Engineer: What is the target?

Analyst: A Rieske (2Fe-2S) protein from Actinomycetota, possibly just one domain. The site spans strands and neighbouring loops.

Engineer: The target sequence is: MRVSIGSLDDVPADHCVAVADGAAVAVRVDDGVVAFPNRCLHVGGALAGGRVWDGGLTCPNHFWRYRLSDGSHLGGSGSLPSYPTEVTATGEVYVELPDPQRQLSMRERLLAHAREWERGGRG
The starting antibody Fv, numbered sequentially along each chain, is: VH: EVQLVESGGGLVQPGGSLRLSCAASGFTLSRYPMHWVRQAPGKGLEWVAVVLPLMDYTNYADSVKGRFTISADTSKNTAYLQMNSLRAEDTAVYYCSRATFDTPWSLAYWGQGTLVTVSS VL: DIQMTQSPSSLSASVGDRVTITCRASQDIYDYLAWYQQKPGKAPKLLIYSADKLESGVPSRFSGSRSGTDFTLTISSLQPEDFATYYCQQYDIDRNTLTFGQGTKVEIK

Backbone model:
């Protein structure tokens, strides 16, 4: 499904922020946005607040790094799936997320109910 | 080229303090996990502590927790180990080490070590 | 806490021999294991990271493998410069701590 995550100007370049009620993280790269699940491959900790430098995202929990261009785990095997993004002519950003019905029960859709656009703390 | 140079080791009495320095060159220290690892004479390696300045993160081995403090001065590209309440069992060569670019918990670069002797 | 059992504590071998050194973890540590070589008076040198990945500049005669909680360093054909002490090192993801094995001294037969 296609989800608005606000303005390009509000997406930082030096860390990732939680978007779509915590379902994803986003970071600005040049005139675009890169988006991933808000979940590290290692024990599933949140990625929000992870620092970005030299083309890589550092997980705030255990400091493993993922390449922004393709989500690949730099120190091992596996990769984060990248979510497709669009930046409109007016600078609005959209992220294509998996269908909630296929991944969550009606109760599990409450992932979005209380959670926030707010950036996670730094660890 | 990446280089790490430890300094500040020496002879100290039990209960005393020392501050070790690890001067880094060839990379920006604040971006990498920096570790201290020690080796008592004729013994194996023992991990001591880690700092990752970018994430404002530190952690310690149980054997030194509460007595040692790891830190970094990013303007000097230098990591430190403040060792307080020293004991004879802290006698060792102390190495600083940097994690790999790819893995934060594998130690790719090592200094030459500095000897700390805790003796009456 | 995770206990690492490295074996053997020492071994004697000849140039050209195949050498294997084992580390066993008391619980699952995934692929969070590294191998180091240390020569007398020198700092350790990283050989293998993430259980089976060869560090840049390390000769291909060195390899690492994992079977469950058992990790093996193999030197396929021992060379004169390989006589040293070898350490495994695990990462405890739950505590964010490192632990080294006790080491294996490889000596000339």
């Amino acid at each position: 499904m296609r989800v608005s995550i606000g303005s390009l100007d509000d997406v930082p370049a030096d860390h990732c922020v939680a978007v779509a009620d915590g379902a994803a993280v986003a970071v600005r790269v040049d005139d675009g946005v890169v988006a991933f699940p808000n979940r590290c491959l290692h024990v599933g900790g949140a990625l929000a607040g992870g620092r970005v430098w030299d083309g890589g995202l550092t997980c705030p929990n255990h400091f493993w790094r993922y390449r922004l261009s393709d989500g690949s785990h730099l120190g091992g095997s596996g990769s984060l799936p990248s979510y497709p993004t669009e930046v409109t002519a007016t600078g609005e950003v959209y992220v294509e997320l998996p269908d909630p019905q296929r991944q969550l029960s009606m109760r599990e859709r409450l992932l979005a109910h209380a959670r926030e656009w707010e950036r996670g703390g730094r660890g | 080229e990446v280089q790490l140079v430890e300094s500040g080791g020496g002879l100290v009495q039990p209960g005393g303090s020392l501050r070790l320095s690890c001067a880094a060159s060839g990379f920006t220290l604040s971006r990498y996990p920096m570790h201290w690892v020690r080796q008592a004479p004729g013994k194996g390696l023992e991990w001591v502590a880690v700092v990752l300045p970018l994430m404002d993160y530190t952690n310690y081995a149980d054997s030194v927790k509460g007595r040692f403090t790891i830190s970094a001065d990013t303007s000097k590209n230098t990591a430190y180990l403040q060792m307080n309440s020293l004991r004879a069992e802290d006698t060792a060569v102390y190495y600083c080490s940097r994690a790999t670019f790819d893995t934060p918990w594998s130690l790719a670069y090592w200094g030459q070590g500095t000897l700390v002797t805790v003796s009456s | 806490d995770i206990q690492m059992t490295q074996s053997p504590s020492s071994l004697s071998a000849s140039v050209g021999d195949r050498v294997t050194i084992t580390c066993r973890a008391s619980q699952d540590i995934y692929d969070y294991l590294a191998w180091y070589q240390q020569k007398p008076g020198k700092a350790p040198k990283l050989l293998i990271y993430s259980a089976d990945k060869l560090e840049s500049g390390v000769p291909s005669r060195f390899s690492g493998s994992r079977s469950g909680t058992d990790f093996t360093l193999t030197i396929s054909s021992l060379q004169p410069e390989d006589f040293a002490t070898y350490y495994c090192q695990q990462y405890d993801i739950d505590r964010n701590t490192l632990t080294f094995g006790q080491g294996t001294k490889v000596e000339i037969k």

Analyst: Every structure and binding outcome here is a computed prediction, with no assay behind it. Binder residues are called heavy or light; the rest are the target's.

Engineer: The first candidate has heavy Arg31His and Met55Phe. The arginine touches target Trp53; the methionine, target Arg51, Pro60 and Phe63. Is this a gain in affinity?

Analyst: Yes, predicted affinity improves, making this the parent. Heavy His31 keeps Trp53, while heavy Phe55 adds Gly50, Thr58 and Cys59. The broad ring probably covers these strands better, though neither mutation is isolated.

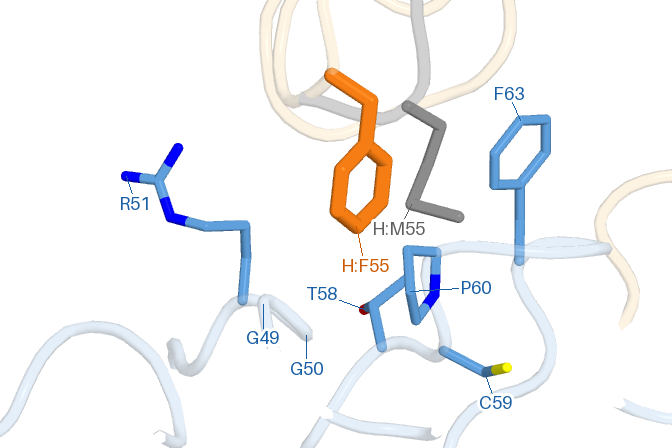
Heavy Met55Phe near Arg51, Pro60 and Phe63, with old side chains gray, new ones orange and target residues blue. Only one of the repeated predictions is pictured each time, with dashes for its possible hydrogen bonds; a bond that most other predictions lack is treated as absent in the text.

Engineer: Next come heavy Leu54Phe and Phe55Ile, both on target Arg51 and Thr58, and light Ile93Leu, on target His42 and His62. Is affinity enhanced over the parent?

Analyst: No, predicted affinity is greatly diminished, with no reliable pose. All remain hydrophobic, so shape may matter.

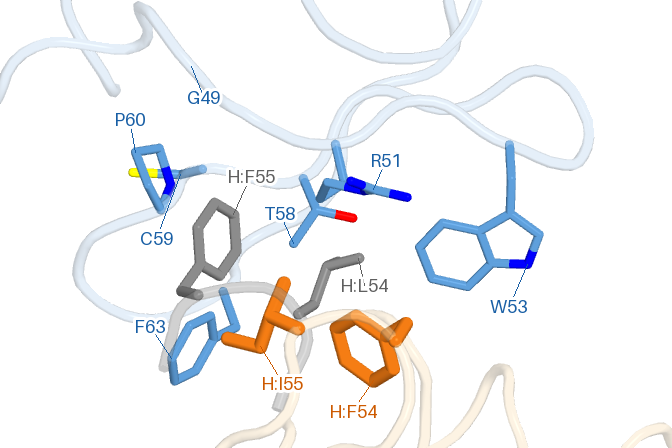
Heavy Phe55Ile and Leu54Phe near Arg51, Thr58 and Phe63.

Engineer: Verdict on light Asp28Gly and Tyr30Phe? The aspartate grazes the target's tail, and the tyrosine meets Gly120 and Gly123 there.

Analyst: Neutral in the prediction, so the parent stays. Light Phe30 shifts to Trp117 and Glu118, suggesting that these tail contacts are interchangeable.

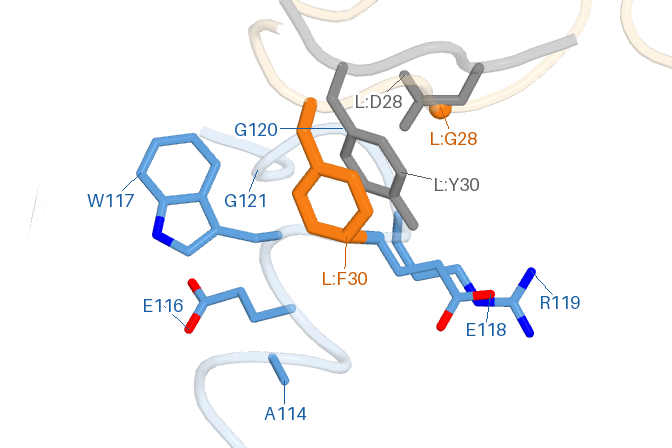
Light Tyr30Phe and Asp28Gly near Trp117, Glu118 and Gly120.

Engineer: Do heavy Phe55Asp with light Asp28Asn and Tyr30Arg gain affinity? They replace the ring on the strands and those tail contacts.

Analyst: No, predicted affinity drops sharply, and placement is uncertain. Burying a carboxylate against Pro60 and Phe63 could be costly.

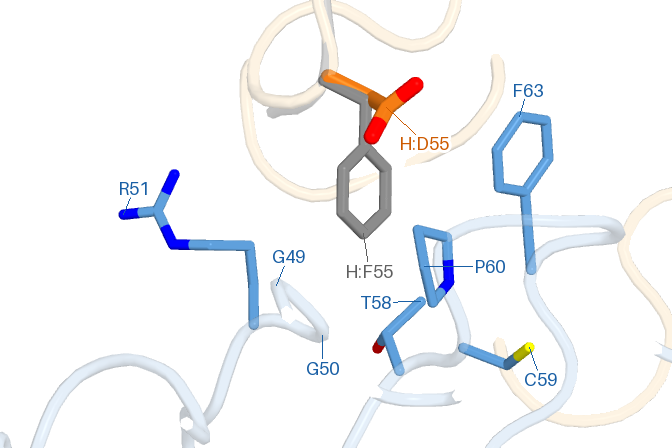
Heavy Phe55Asp, overlaid on the parent's pose, near Pro60 and Phe63.

Engineer: Heavy Trp105 lies against target Phe63 and Trp64 and hydrogen-bonds to the His62 backbone. Does heavy Trp105Tyr, with light Tyr30Leu at the tail, enhance affinity?

Analyst: No, modelled affinity is much diminished, without a dependable pose. Tyrosine may not reproduce the indole's packing and bonding geometry, although the leucine could contribute.

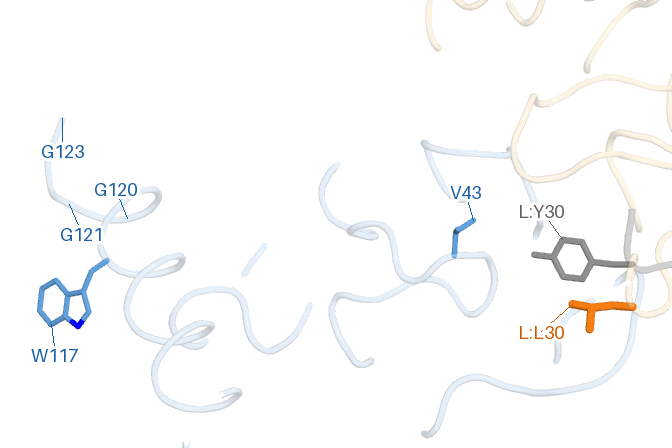
Light Tyr30Leu near Trp117, Gly120 and Gly123.

Engineer: Verdict on heavy Phe55Asp, at the strands again, with heavy Pro104Val? The proline rests on target Phe63 and Trp64.

Analyst: Strongly detrimental, as computed, with no settled pose. Both mutations plausibly disturb the packing around Phe63.

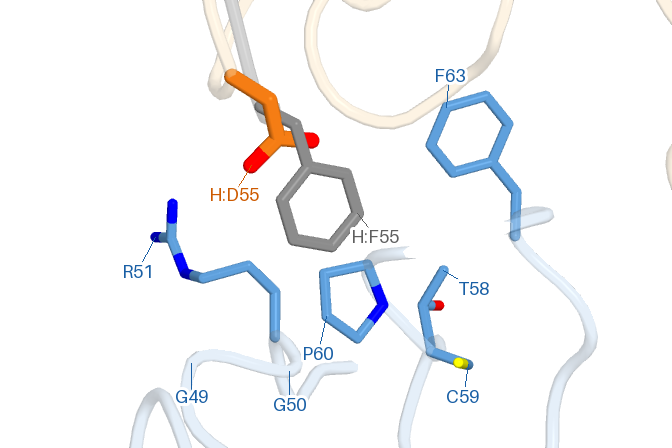
Heavy Phe55Asp, overlaid on the parent's pose, near Arg51 and Phe63.

Engineer: Are heavy His31Arg, on target Trp53, and light Asp94Ser, which has no steady contact, a gain?

Analyst: No, predicted affinity is about unchanged, and neither is kept. The restored arginine also touches Trp53, suggesting that heavy Phe55 drives the earlier gain.

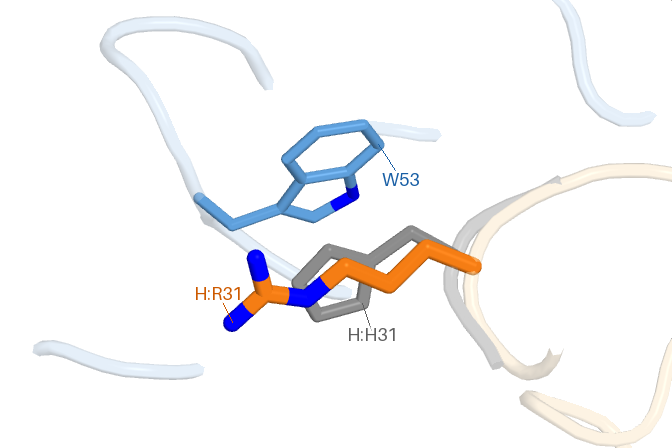
Heavy His31Arg beside Trp53.

Engineer: Heavy Leu52 touches target Phe63, and heavy Asp102 touches target Leu74. Do Leu52Glu and Asp102Tyr enhance affinity?

Analyst: No, it is predicted to be far weaker, with no trustworthy pose. Charge beside Phe63 or bulk beside Leu74 might be responsible.

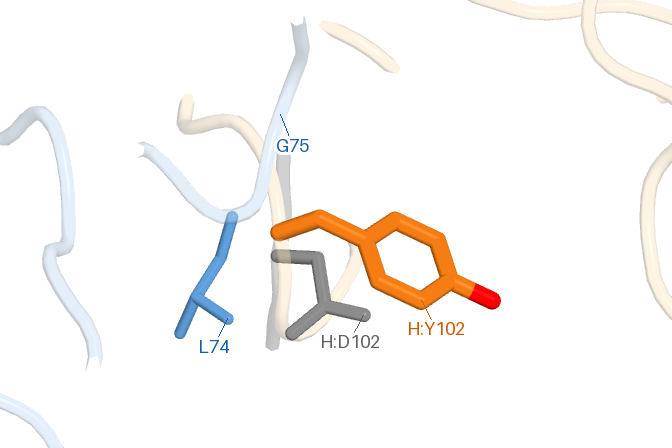
Heavy Asp102Tyr near Leu74 and Gly75.

Engineer: Verdict on heavy Phe55Ser with light Tyr30Gln and Tyr32Thr? The old rings meet the target's strands, tail and Trp64, respectively.

Analyst: Heavily detrimental in the model, and the pose is unresolved. Swapping these rings for polar groups probably sacrifices too much packing.

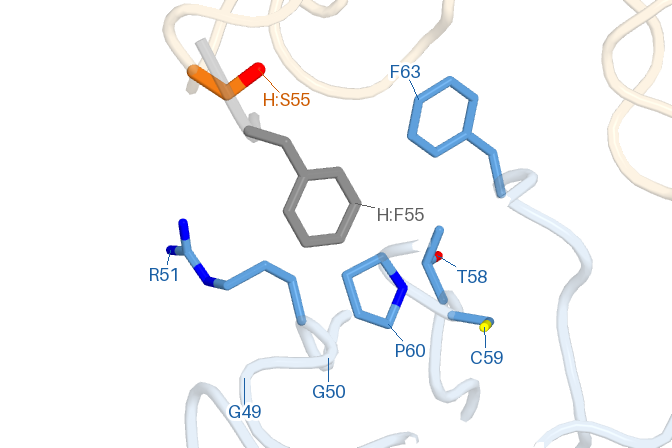
Heavy Phe55Ser, overlaid on the parent's pose, near Arg51, Pro60 and Phe63.

Engineer: Heavy Pro33 has no steady contact, and heavy Phe101 lies on target Trp53 and Arg65. Are Pro33Leu and Phe101Leu a gain?

Analyst: Yes, predicted affinity improves greatly, and both enter the parent. Heavy Leu33 reaches Phe63, heavy Leu101 keeps both partners, and heavy Asp102 gains a salt bridge to Arg65. The added packing and charge pairing seem to outweigh lost contacts with Cys59 and Gly75.

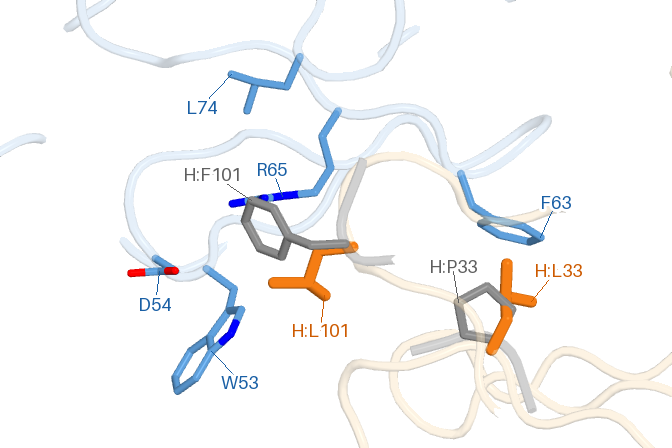
Heavy Phe101Leu and Pro33Leu near Trp53, Phe63 and Arg65.

Engineer: Do heavy Leu101Ala, on target Trp53 and Arg65, and heavy Pro104Ser, on target Phe63 and Trp64, enhance affinity?

Analyst: No, computed affinity is greatly diminished. The alanine loses Trp53 and the serine loses Trp64. The Arg65 salt bridge and heavy Trp105's hydrogen bond also disappear. New backbone bonds to Arg65 and Gly75 apparently cannot compensate.

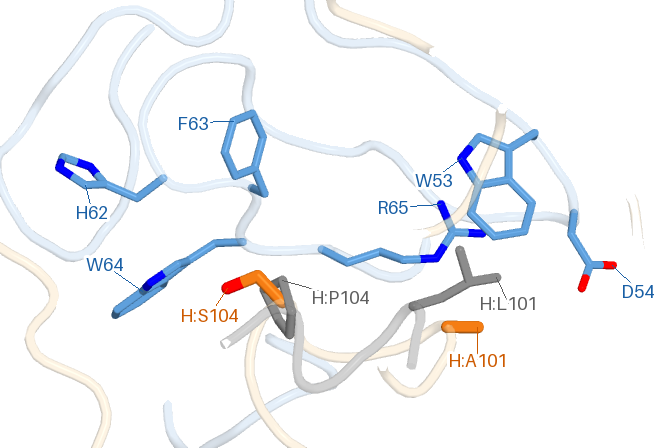
Heavy Pro104Ser and Leu101Ala near Trp53, Phe63, Trp64 and Arg65.

Engineer: Verdict on heavy His31Met and Pro104Met with light Ser50His? The histidine meets target Trp53, the proline Phe63 and Trp64, and the serine brushes Gly75.

Analyst: Predicted to be very detrimental, with no convincing pose. Methionine is hydrophobic but lacks proline's backbone constraint, which may matter.

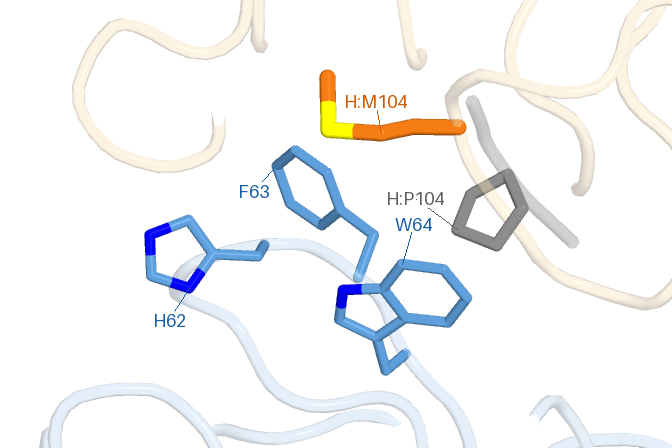
Heavy Pro104Met, overlaid on the parent's pose, near Phe63 and Trp64.

Engineer: Are heavy Tyr57Arg and Pro104Val, both contacting target Phe63, a gain alongside light Ser50Ala, near target Gly75?

Analyst: No, predicted affinity falls steeply, and docking is uncertain. Disrupted packing around Phe63 is a plausible cause.

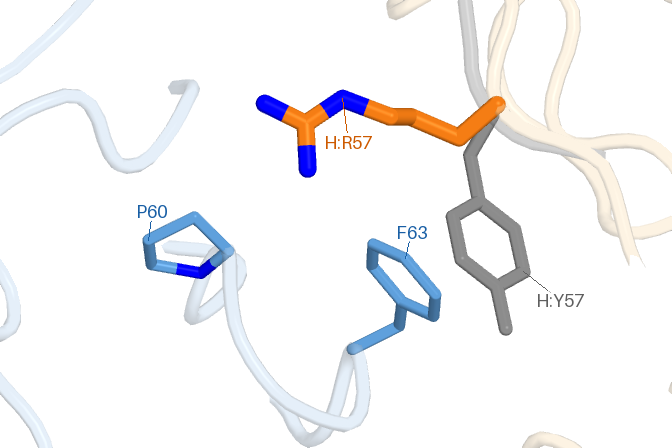
Heavy Tyr57Arg, overlaid on the parent's pose, near Pro60 and Phe63.

Engineer: Do heavy Leu101Asp and Pro104Asn enhance affinity? The old residues cover target Trp53 and Arg65, and Phe63 and Trp64, respectively.

Analyst: No, expected affinity is much lower, with no reliable placement. Short polar groups probably cover these rings poorly, and the aspartate may repel target Asp54.

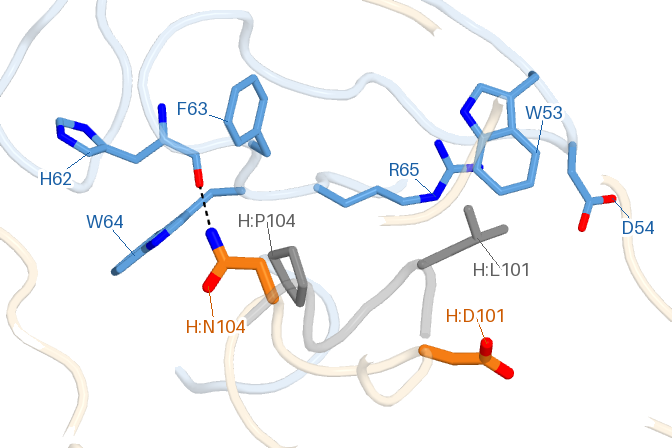
Heavy Pro104Asn and Leu101Asp near Trp53, Asp54, Phe63 and Trp64.

Engineer: Verdict on heavy Tyr57Val, on target Phe63, with light Ile93Tyr, on target His42, Val43 and His62?

Analyst: Severely detrimental by prediction. The valine still touches Phe63. The tyrosine keeps Val43 and the backbone bond to His62 but stops packing against either histidine. That loss, or valine's smaller surface, may explain it.

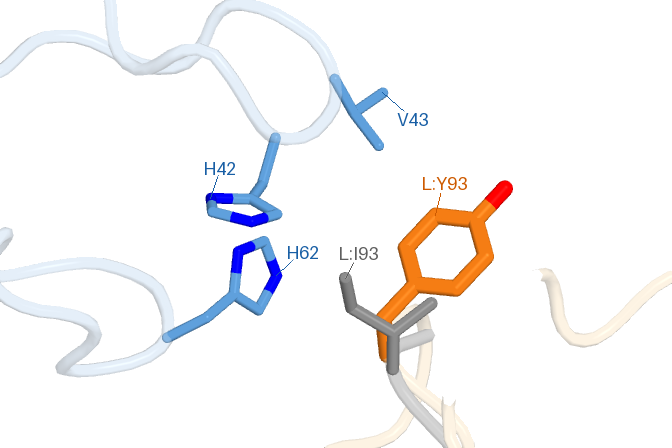
Light Ile93Tyr near His42, Val43 and His62.

Engineer: Are heavy Leu52Phe, Thr100Gly and Leu101Arg a gain? Leu52 touches target Phe63, Thr100 has no steady partner, and Leu101 meets target Trp53 and Arg65.

Analyst: Yes, predicted affinity improves, giving a new parent. Heavy Phe52 adds Thr58. Heavy Arg101 keeps Trp53 and forms a salt bridge with target Asp54, and heavy Tyr32 packs against Trp53. Together these may offset the like charge of nearby Arg65 and light Asn96's lost bond to Asn61. The glycine's role is unclear.

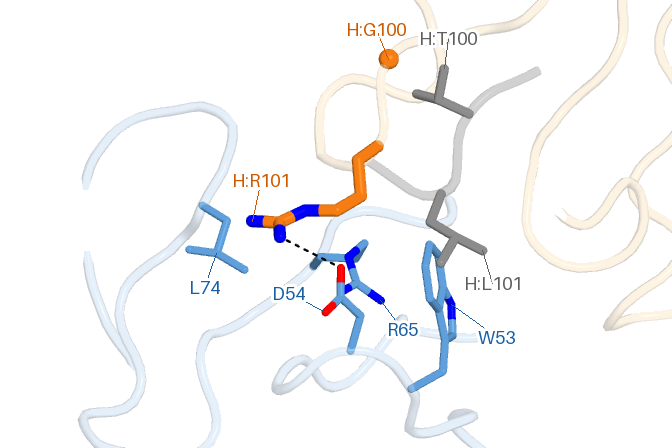
Heavy Leu101Arg and Thr100Gly near Trp53, Asp54 and Arg65.

Engineer: Light Tyr32 rests on target Trp64, and light Asn96 skims target Asn61 and His62. Do Tyr32Asn and Asn96Arg enhance affinity?

Analyst: No, predicted affinity is comparable, so the parent stands. The asparagine still touches Trp64, while the arginine bonds to the Asn61 backbone and packs on His62. New contacts may merely balance the lost ring.

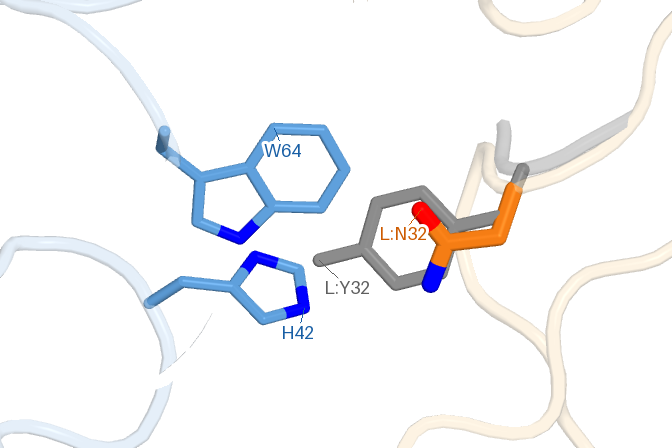
Light Tyr32Asn near His42 and Trp64.

Engineer: Which design is best overall?

Analyst: The one carrying heavy Arg31His, Pro33Leu, Leu52Phe, Met55Phe, Thr100Gly and Phe101Arg. Its predicted binding is far better than the start's, with a confidently modelled interface.
Its sequence is: VH: EVQLVESGGGLVQPGGSLRLSCAASGFTLSHYLMHWVRQAPGKGLEWVAVVFPLFDYTNYADSVKGRFTISADTSKNTAYLQMNSLRAEDTAVYYCSRAGRDTPWSLAYWGQGTLVTVSS VL: DIQMTQSPSSLSASVGDRVTITCRASQDIYDYLAWYQQKPGKAPKLLIYSADKLESGVPSRFSGSRSGTDFTLTISSLQPEDFATYYCQQYDIDRNTLTFGQGTKVEIK

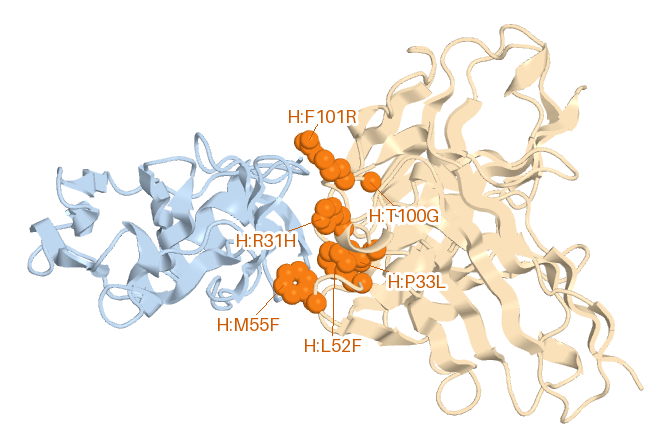
The whole final complex, target pale blue and binder pale orange, with mutated side chains as orange spheres.

Engineer: What does this target want from a binder?

Analyst: The predictions favor hydrophobic packing around target Phe63 from heavy Leu33, Phe52, Phe55 and Tyr57, with heavy Pro104 and Trp105 also covering Trp64. They favor a side chain at heavy 101 long enough to reach Trp53, salt bridges from heavy Arg101 to target Asp54 and heavy Asp102 to target Arg65, and light Ile93 against His62.

Heavy 31 and light 28 and 94 look more tolerant. The predictions argue against charged or small polar groups around Phe63, and against replacing heavy Phe55, Pro104, Trp105 or light Ile93, though those warnings all come from combined mutations.